The starting design is a 67-residue minibinder that rests its second and third helices against a Toll/interleukin-1 receptor domain-containing protein from Actinomadura. Every structure here is computed, and every effect on binding is a prediction rather than a measurement.

Target: MGVRQEVNGNGHLFFVSYSHSPTGGSWSYDADQNVRDFFELLSYNLSQLVPRTVGAEDPGFMDGLLNPGGEWTNELLQAIGTCQVFVALINPPYVTSEWCGMEWYAFARRQVRLQSGEDTANRTAFMPVIWAPWQRTEELPKAIRDVQRFNPDNLPQDILGHYRHDGLLGLYQTGRRDAYGAVVWRLAQKIALFLDSHVVEPRVLKREDLRDAFQEAP

Starting binder: RYDQFSDAEIRAMIQALLRFFGDRGEIAYRQFAAGERSADLLWYLYRRYRRNPEFRAEVDRLIAEAR

A model of the two together, with the target as the first chain:
Amino acid sequence: MGVRQEVNGNGHLFFVSYSHSPTGGSWSYDADQNVRDFFELLSYNLSQLVPRTVGAEDPGFMDGLLNPGGEWTNELLQAIGTCQVFVALINPPYVTSEWCGMEWYAFARRQVRLQSGEDTANRTAFMPVIWAPWQRTEELPKAIRDVQRFNPDNLPQDILGHYRHDGLLGLYQTGRRDAYGAVVWRLAQKIALFLDSHVVEPRVLKREDLRDAFQEAP
Amino acid sequence: RYDQFSDAEIRAMIQALLRFFGDRGEIAYRQFAAGERSADLLWYLYRRYRRNPEFRAEVDRLIAEAR
């Protein structure tokens, strides 16, 4: 009798939290295409690493539909409240985003358990990724500082150095596609390993319960 | 990247989204009705179509009914 991995696994395996680029036509880029490419690659990698039943949800969730009215949807609240891993793309706009702070807050309310049934620290289900470096004059919010950032294993030191210095976006923008792919593969492996040993209990909050986790109390 | 979808196909996707996720469907409808064909909107619809069998079946049904 095999162990089923779908106790909480019919929903998304991961949620991607990122700071949306400003709307309007002033940029010649689709600035969020790099985030969509990351999401699709991570989703694909996880589909290869984690067995899922027929009819399972998309491995990932990303709120890619721009909402200029700032409306929180039931779909978004459900995704944060039922996913297993929170992947945060950390860059300077992220750490000052009230929206991202509210997404972080909602996930931080989730209880993490070992598959054995024992409670464990909520922070182990966060995967903060260095997306782009930020200036030394900026300080990370306490909520982010208290969580270990994703640090890939078993990669050459030059790849690790470039990831830490430039972030994943920097690898992509500087044409280091093999390094980018290697780091995203290691992220998928770390998520898959977490899923083997942990379950994050569902807890869907209401919009009115959310706070900005990046605001420190006096 | 996503410009291969006709307006009829986008409408079917939005109609299916309204059925399954009403508040998200309303957001998508407002953008589409305003003439927006942003990469964000099209990617979101396409991702759901590719990844959600029930959504895909409903979209395909709606397209077939429009013929």
């Amino acid at each position: 009798m095999g162990v089923r991995q779908e106790v909480n696994g019919n929903g998304h395996l991961f949620f991607v939290s990122y700071s949306h680029s400003p709307t309007g036509g002033s940029w010649s880029y689709d600035a969020d295409q790099n985030v969509r490419d990351f999401f699709e690659l991570l989703s694909y990698n996880l589909s290869q690493l984690v067995p899922r039943t027929v009819g399972a949800e998309d491995p990932g969730f990303m709120d890619g539909l721009l909402n200029p009215g700032g409306e929180w949807t039931n779909e978004l609240l459900q995704a944060i409240g039922t996913c297993q891993v929170f992947v945060a793309l950390i860059n300077p706009p992220y750490v000052t985003s009230e929206w991202c702070g509210m997404e972080w807050y909602a996930f931080a309310r989730r209880q993490v358990r070992l598959q054995s049934g024992e409670d464990t620290a909520n922070r182990t289900a966060f995967m903060p990724v260095i997306w782009a470096p930020w200036q030394r004059t900026e300080e990370l919010p306490k909520a982010i500082r208290d969580v270990q950032r994703f640090n890939p294993d078993n990669l050459p030191q030059d790849i690790l150095g470039h990831y830490r210095h430039d972030g994943l976006l920097g690898l992509y923008q500087t044409g280091r596609r093999d390094a980018y792919g290697a780091v995203v593969w290691r992220l998928a492996q770390k998520i898959a390993l977490f899923l083997d040993s942990h379950v994050v209990e569902p807890r869907v909050l209401k919009r009115e319960d959310l706070r900005d986790a990046f605001q420190e109390a006096p | 990247r996503y410009d291969q979808f006709s307006d009829a196909e986008i409408r079917a996707m939005i109609q299916a989204l309204l059925r399954f996720f009403g508040d998200r469907g309303e957001i998508a409808y407002r953008q589409f009705a305003a003439g927006e064909r942003s990469a964000d909107l099209l990617w979101y619809l396409y991702r759901r179509y590719r990844r959600n069998p029930e959504f895909r079946a409903e979209v395909d049904r709606l397209i077939a009914e429009a013929r």

Helix 2 runs along the target's L65, E71 and T73, while helix 3 spans its R36, F39, E40 and D58. Both reach the target's E75. Each round makes two swaps in the parent, the best binder so far.

## Round 1: F21M and R48F

The binder's loop residue F21 rests against the target's E75, and R48 in helix 3 forms a salt bridge with it. Swapping both brings a large predicted loss. No reliable pose emerges, perhaps because phenylalanine cannot balance the glutamate's charge.

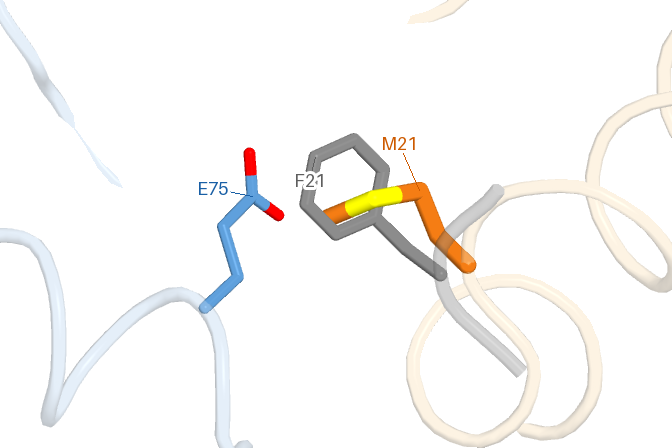
F21M beside the target's E75, with the old side chain gray, the new one orange and target residues blue. Throughout, dashed lines are the polar contacts of just the one model drawn; only those that persist from model to model count as bonds in the text.

## Round 2: A28I and Q31I

In helix 2, A28 grazes the target's L65, and Q31 hydrogen-bonds to its L66 backbone. The result is a predicted loss. The isoleucines find the target's L65 and P68, but the binder's I27 loses L65. The new packing may not repay that contact and the missing hydrogen bond.

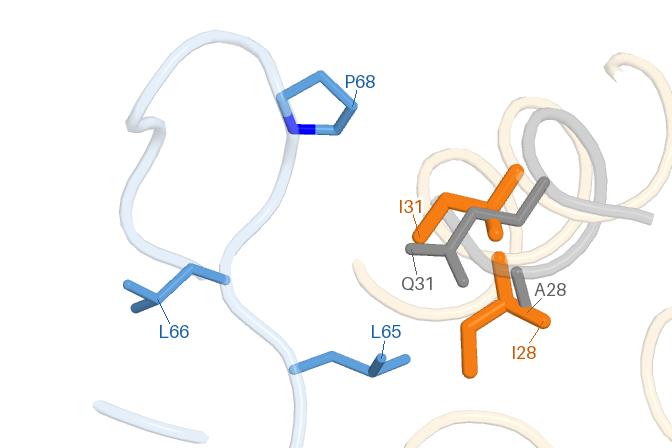
Q31I and A28I near the target's L65, L66 and P68.

## Round 3: R30Q and R51P

R30 in helix 2 pairs with the target's E71, and R51 in helix 3 leans on its D58. The predicted loss is large, with no dependable pose. Removing a salt bridge could be responsible, as could putting proline in a helix.

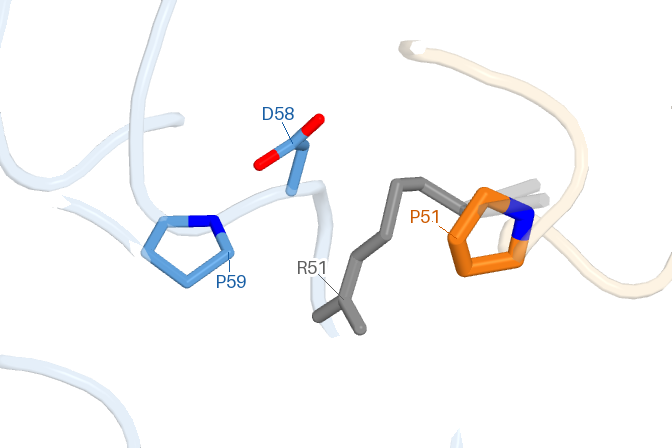
R51P, overlaid on the parent's pose, near the target's D58 and P59.

## Round 4: R24S and R48K

R24 in helix 2 bridges to the target's D63 and E75 and touches its L65 and T73. R48 also pairs with E75. These swaps deliver a large predicted gain and make the new parent. S24 hydrogen-bonds to E75, K48 keeps the salt bridge, and the binder's Y44 now packs against E75 too, though its L41 leaves L65. Less crowding around the glutamate may explain the gain, but neither swap is tested alone.

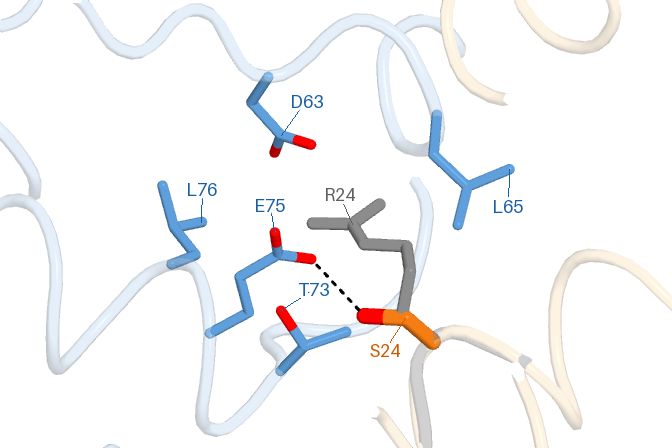
R24S among the target's D63, L65, T73 and E75.

## Round 5: D23S and K48L

D23 in helix 2 touches the target's T73 and N74, bonding to the latter's backbone, while K48 pairs with its E75. A predicted loss follows. S23 preserves the aspartate's contacts, but L48 has no stable partner, and the binder's Y44 lets go of E75. As in round 1, losing the charge at 48 looks costly.

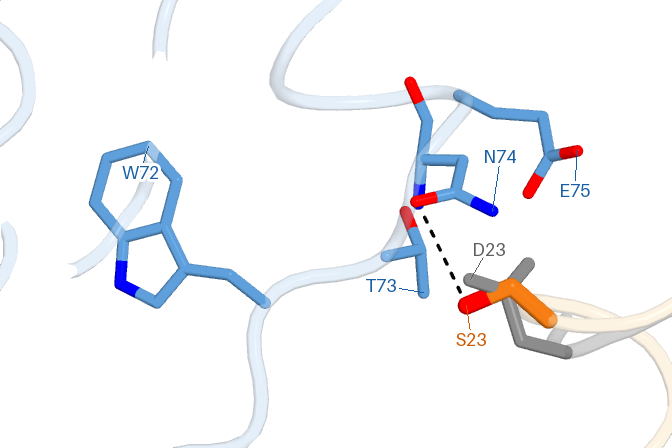
D23S beside the target's T73 and N74.

## Round 6: S24N and I27M

S24 hydrogen-bonds to the target's E75, and I27, also in helix 2, lies against its E71. Here the prediction is a large loss. N24 keeps the bond, and both new residues touch the target's L65 and T73. However, the binder's F21 and Y44 stop packing against E75, and its R47 loses a bond to the target's S43. Extra bulk at 24 may displace these neighbors.

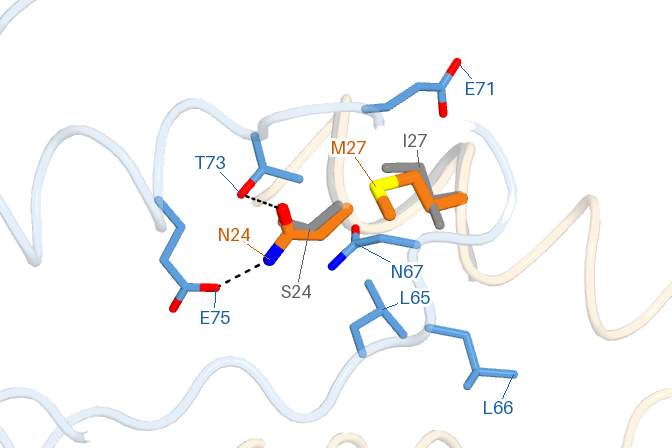
I27M and S24N near the target's L65, N67, T73 and E75.

## Round 7: R1Y and R47K

The binder's terminal R1 has no lasting contact in this parent. R47 in helix 3 packs against the target's F39, hydrogen-bonds to its S43 and pairs with its D58. The pair of swaps gives a predicted loss. Y1 stays unengaged, while K47 bridges to the target's E40 and D58 but misses F39 and S43. Arginine's broad, flat tip seems to offer more than charge.

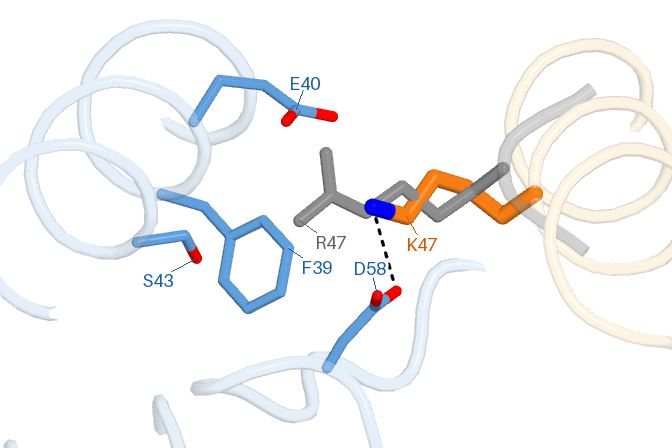
R47K among the target's F39, E40, S43 and D58.

## Round 8: R30P and A39M

R30 forms a salt bridge with the target's E71, and A39 in helix 3 brushes its W27, D30 and R36. A large predicted loss results, leaving no trustworthy pose. As in round 3, the loss of R30 coincides with a helical proline, so the causes cannot be separated.

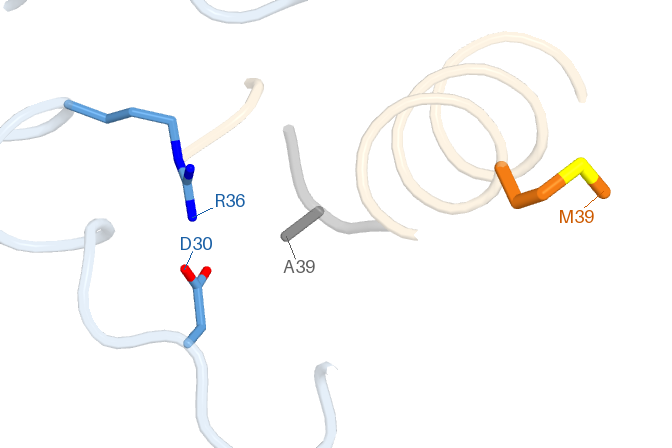
A39M, overlaid on the parent's pose, near the target's D30 and R36.

## Round 9: S24R and Y44R

S24 and helix 3's Y44 both hydrogen-bond to the target's E75, and Y44 also packs against that residue and L65. The variant shows a large predicted loss and cannot be placed with confidence. The starting design holds a pose with R24, so suspicion falls on losing the tyrosine or crowding positive charges together.

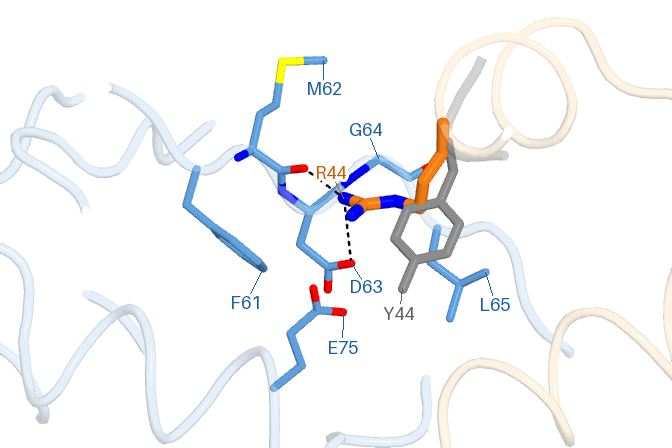
Y44R near the target's M62, L65 and E75.

## Round 10: Q31R and Y46D

Q31 now only skims the target's L65, and Y46 in helix 3 makes no consistent contact. The outcome is a predicted gain, and this variant becomes the parent. R31 packs against L65 and hydrogen-bonds to its backbone, plausibly because arginine combines a long nonpolar stem with a donor tip. D46 stays off the target, though an indirect contribution remains possible.

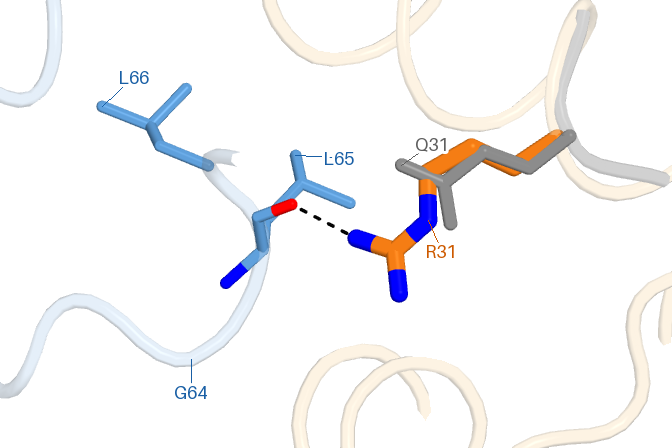
Q31R beside the target's G64, L65 and L66.

## Round 11: F21V and I27F

F21 touches the target's E75, and I27 sits against its L65 and E71. Predicted binding is essentially unchanged, so the parent stays. V21 still meets E75, and F27 adds the target's L66 and N67, while the binder's R51 loses a salt bridge to D58. Both positions appear to tolerate some change in size.

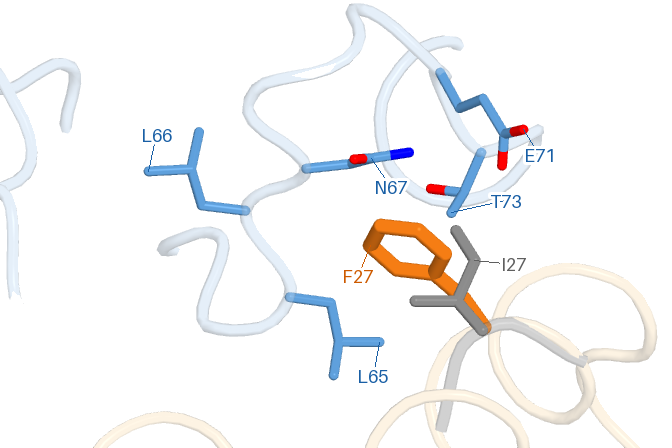
I27F against the target's L65, L66, N67 and E71.

## Round 12: Y2F and A39Q

The binder's loop residue Y2 brushes the target's Q33 and R36, and A39 lightly touches its D30 and R36. The prediction holds about level, and neither swap is kept. F2 has no stable contact, while Q39 rests on the target's D30. This edge of the interface seems to matter little.

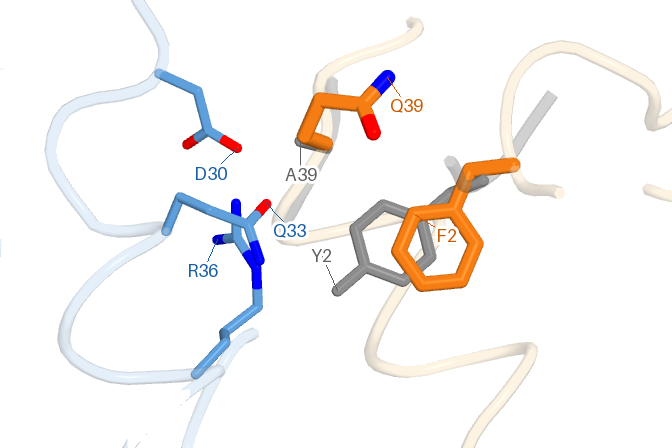
A39Q and Y2F near the target's D30, Q33 and R36.

## Round 13: F21L and Y44M

F21 and Y44 both lie against the target's E75, with Y44 also bonding to it and touching L65. Replacing them produces a large predicted loss. L21 retains its contact, but M44 keeps only L65, and the binder's K48 and R51 lose their salt bridges. Since valine is tolerated at 21, the missing tyrosine ring and hydroxyl are the likelier cause.

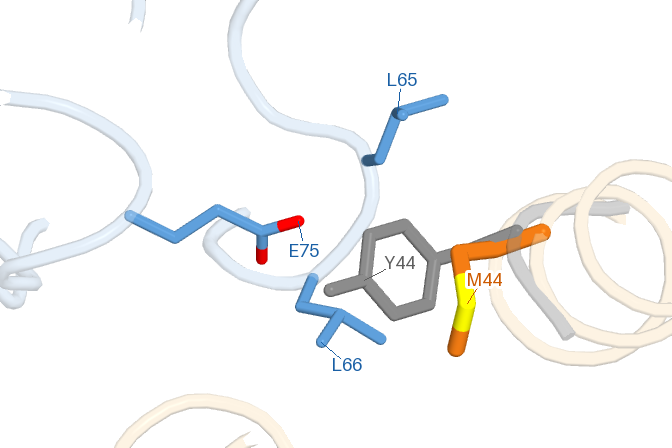
Y44M near the target's L65, L66 and E75.

## Round 14: D23N and R51Q

D23 contacts the target's T73 and N74, and R51 packs and pairs with its D58. There is no clear predicted gain or loss, and the parent stands. N23 bonds to the target's W72 and N74 backbone, while Q51 still touches D58. Neither charge looks essential, although the effects could offset each other.

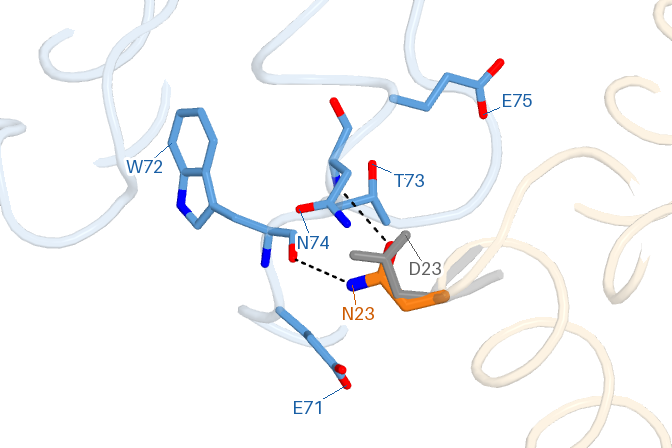
D23N along the target's W72, T73 and N74.

## Round 15: D40G and R47I

In helix 3, D40 pairs with the target's R36 but sits near its like-charged D32. R47 engages the target's F39, E40, S43 and D58. The swaps cause a large predicted loss. G40 barely reaches the target's R36 and G64, and I47 only grazes its E40. The vanished salt bridges probably matter, and glycine may also loosen the helix.

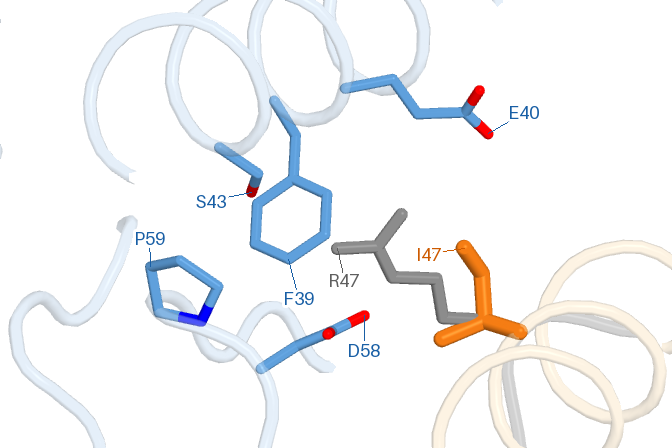
R47I near the target's F39, E40, S43 and D58.

## What the target wants

The best design comes from round 10 and carries R24S, Q31R, Y46D and R48K. It has a confidently modelled interface and a large predicted gain over the start.

Final binder: RYDQFSDAEIRAMIQALLRFFGDSGEIAYRRFAAGERSADLLWYLDRKYRRNPEFRAEVDRLIAEAR

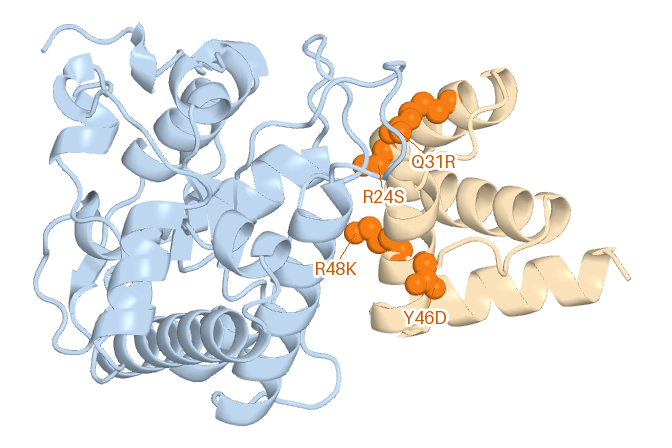
The final complex, with the target pale blue, the binder pale orange and side chains that differ from the start as orange spheres.

The predictions favor surrounding the target's E75 with a small hydrogen-bonding residue at binder position 24, tyrosine at 44 and a positive charge at 48. They favor arginine at 47 for the target's F39, E40, S43 and D58, and a side chain at 31 that can both cover its L65 and bond to the backbone.

The binder's R30 and D40 supply salt bridges to the target's E71 and R36, and its untested W43 lies across R36, F39 and M62. Binder positions 21, 23, 27, 39 and 51 look more forgiving. Since all swaps come in pairs, these assignments are inferences. The predictions discourage proline or glycine in the contacting helices, bulk at 24, and trading polar contacts for hydrophobic side chains on this largely acidic surface.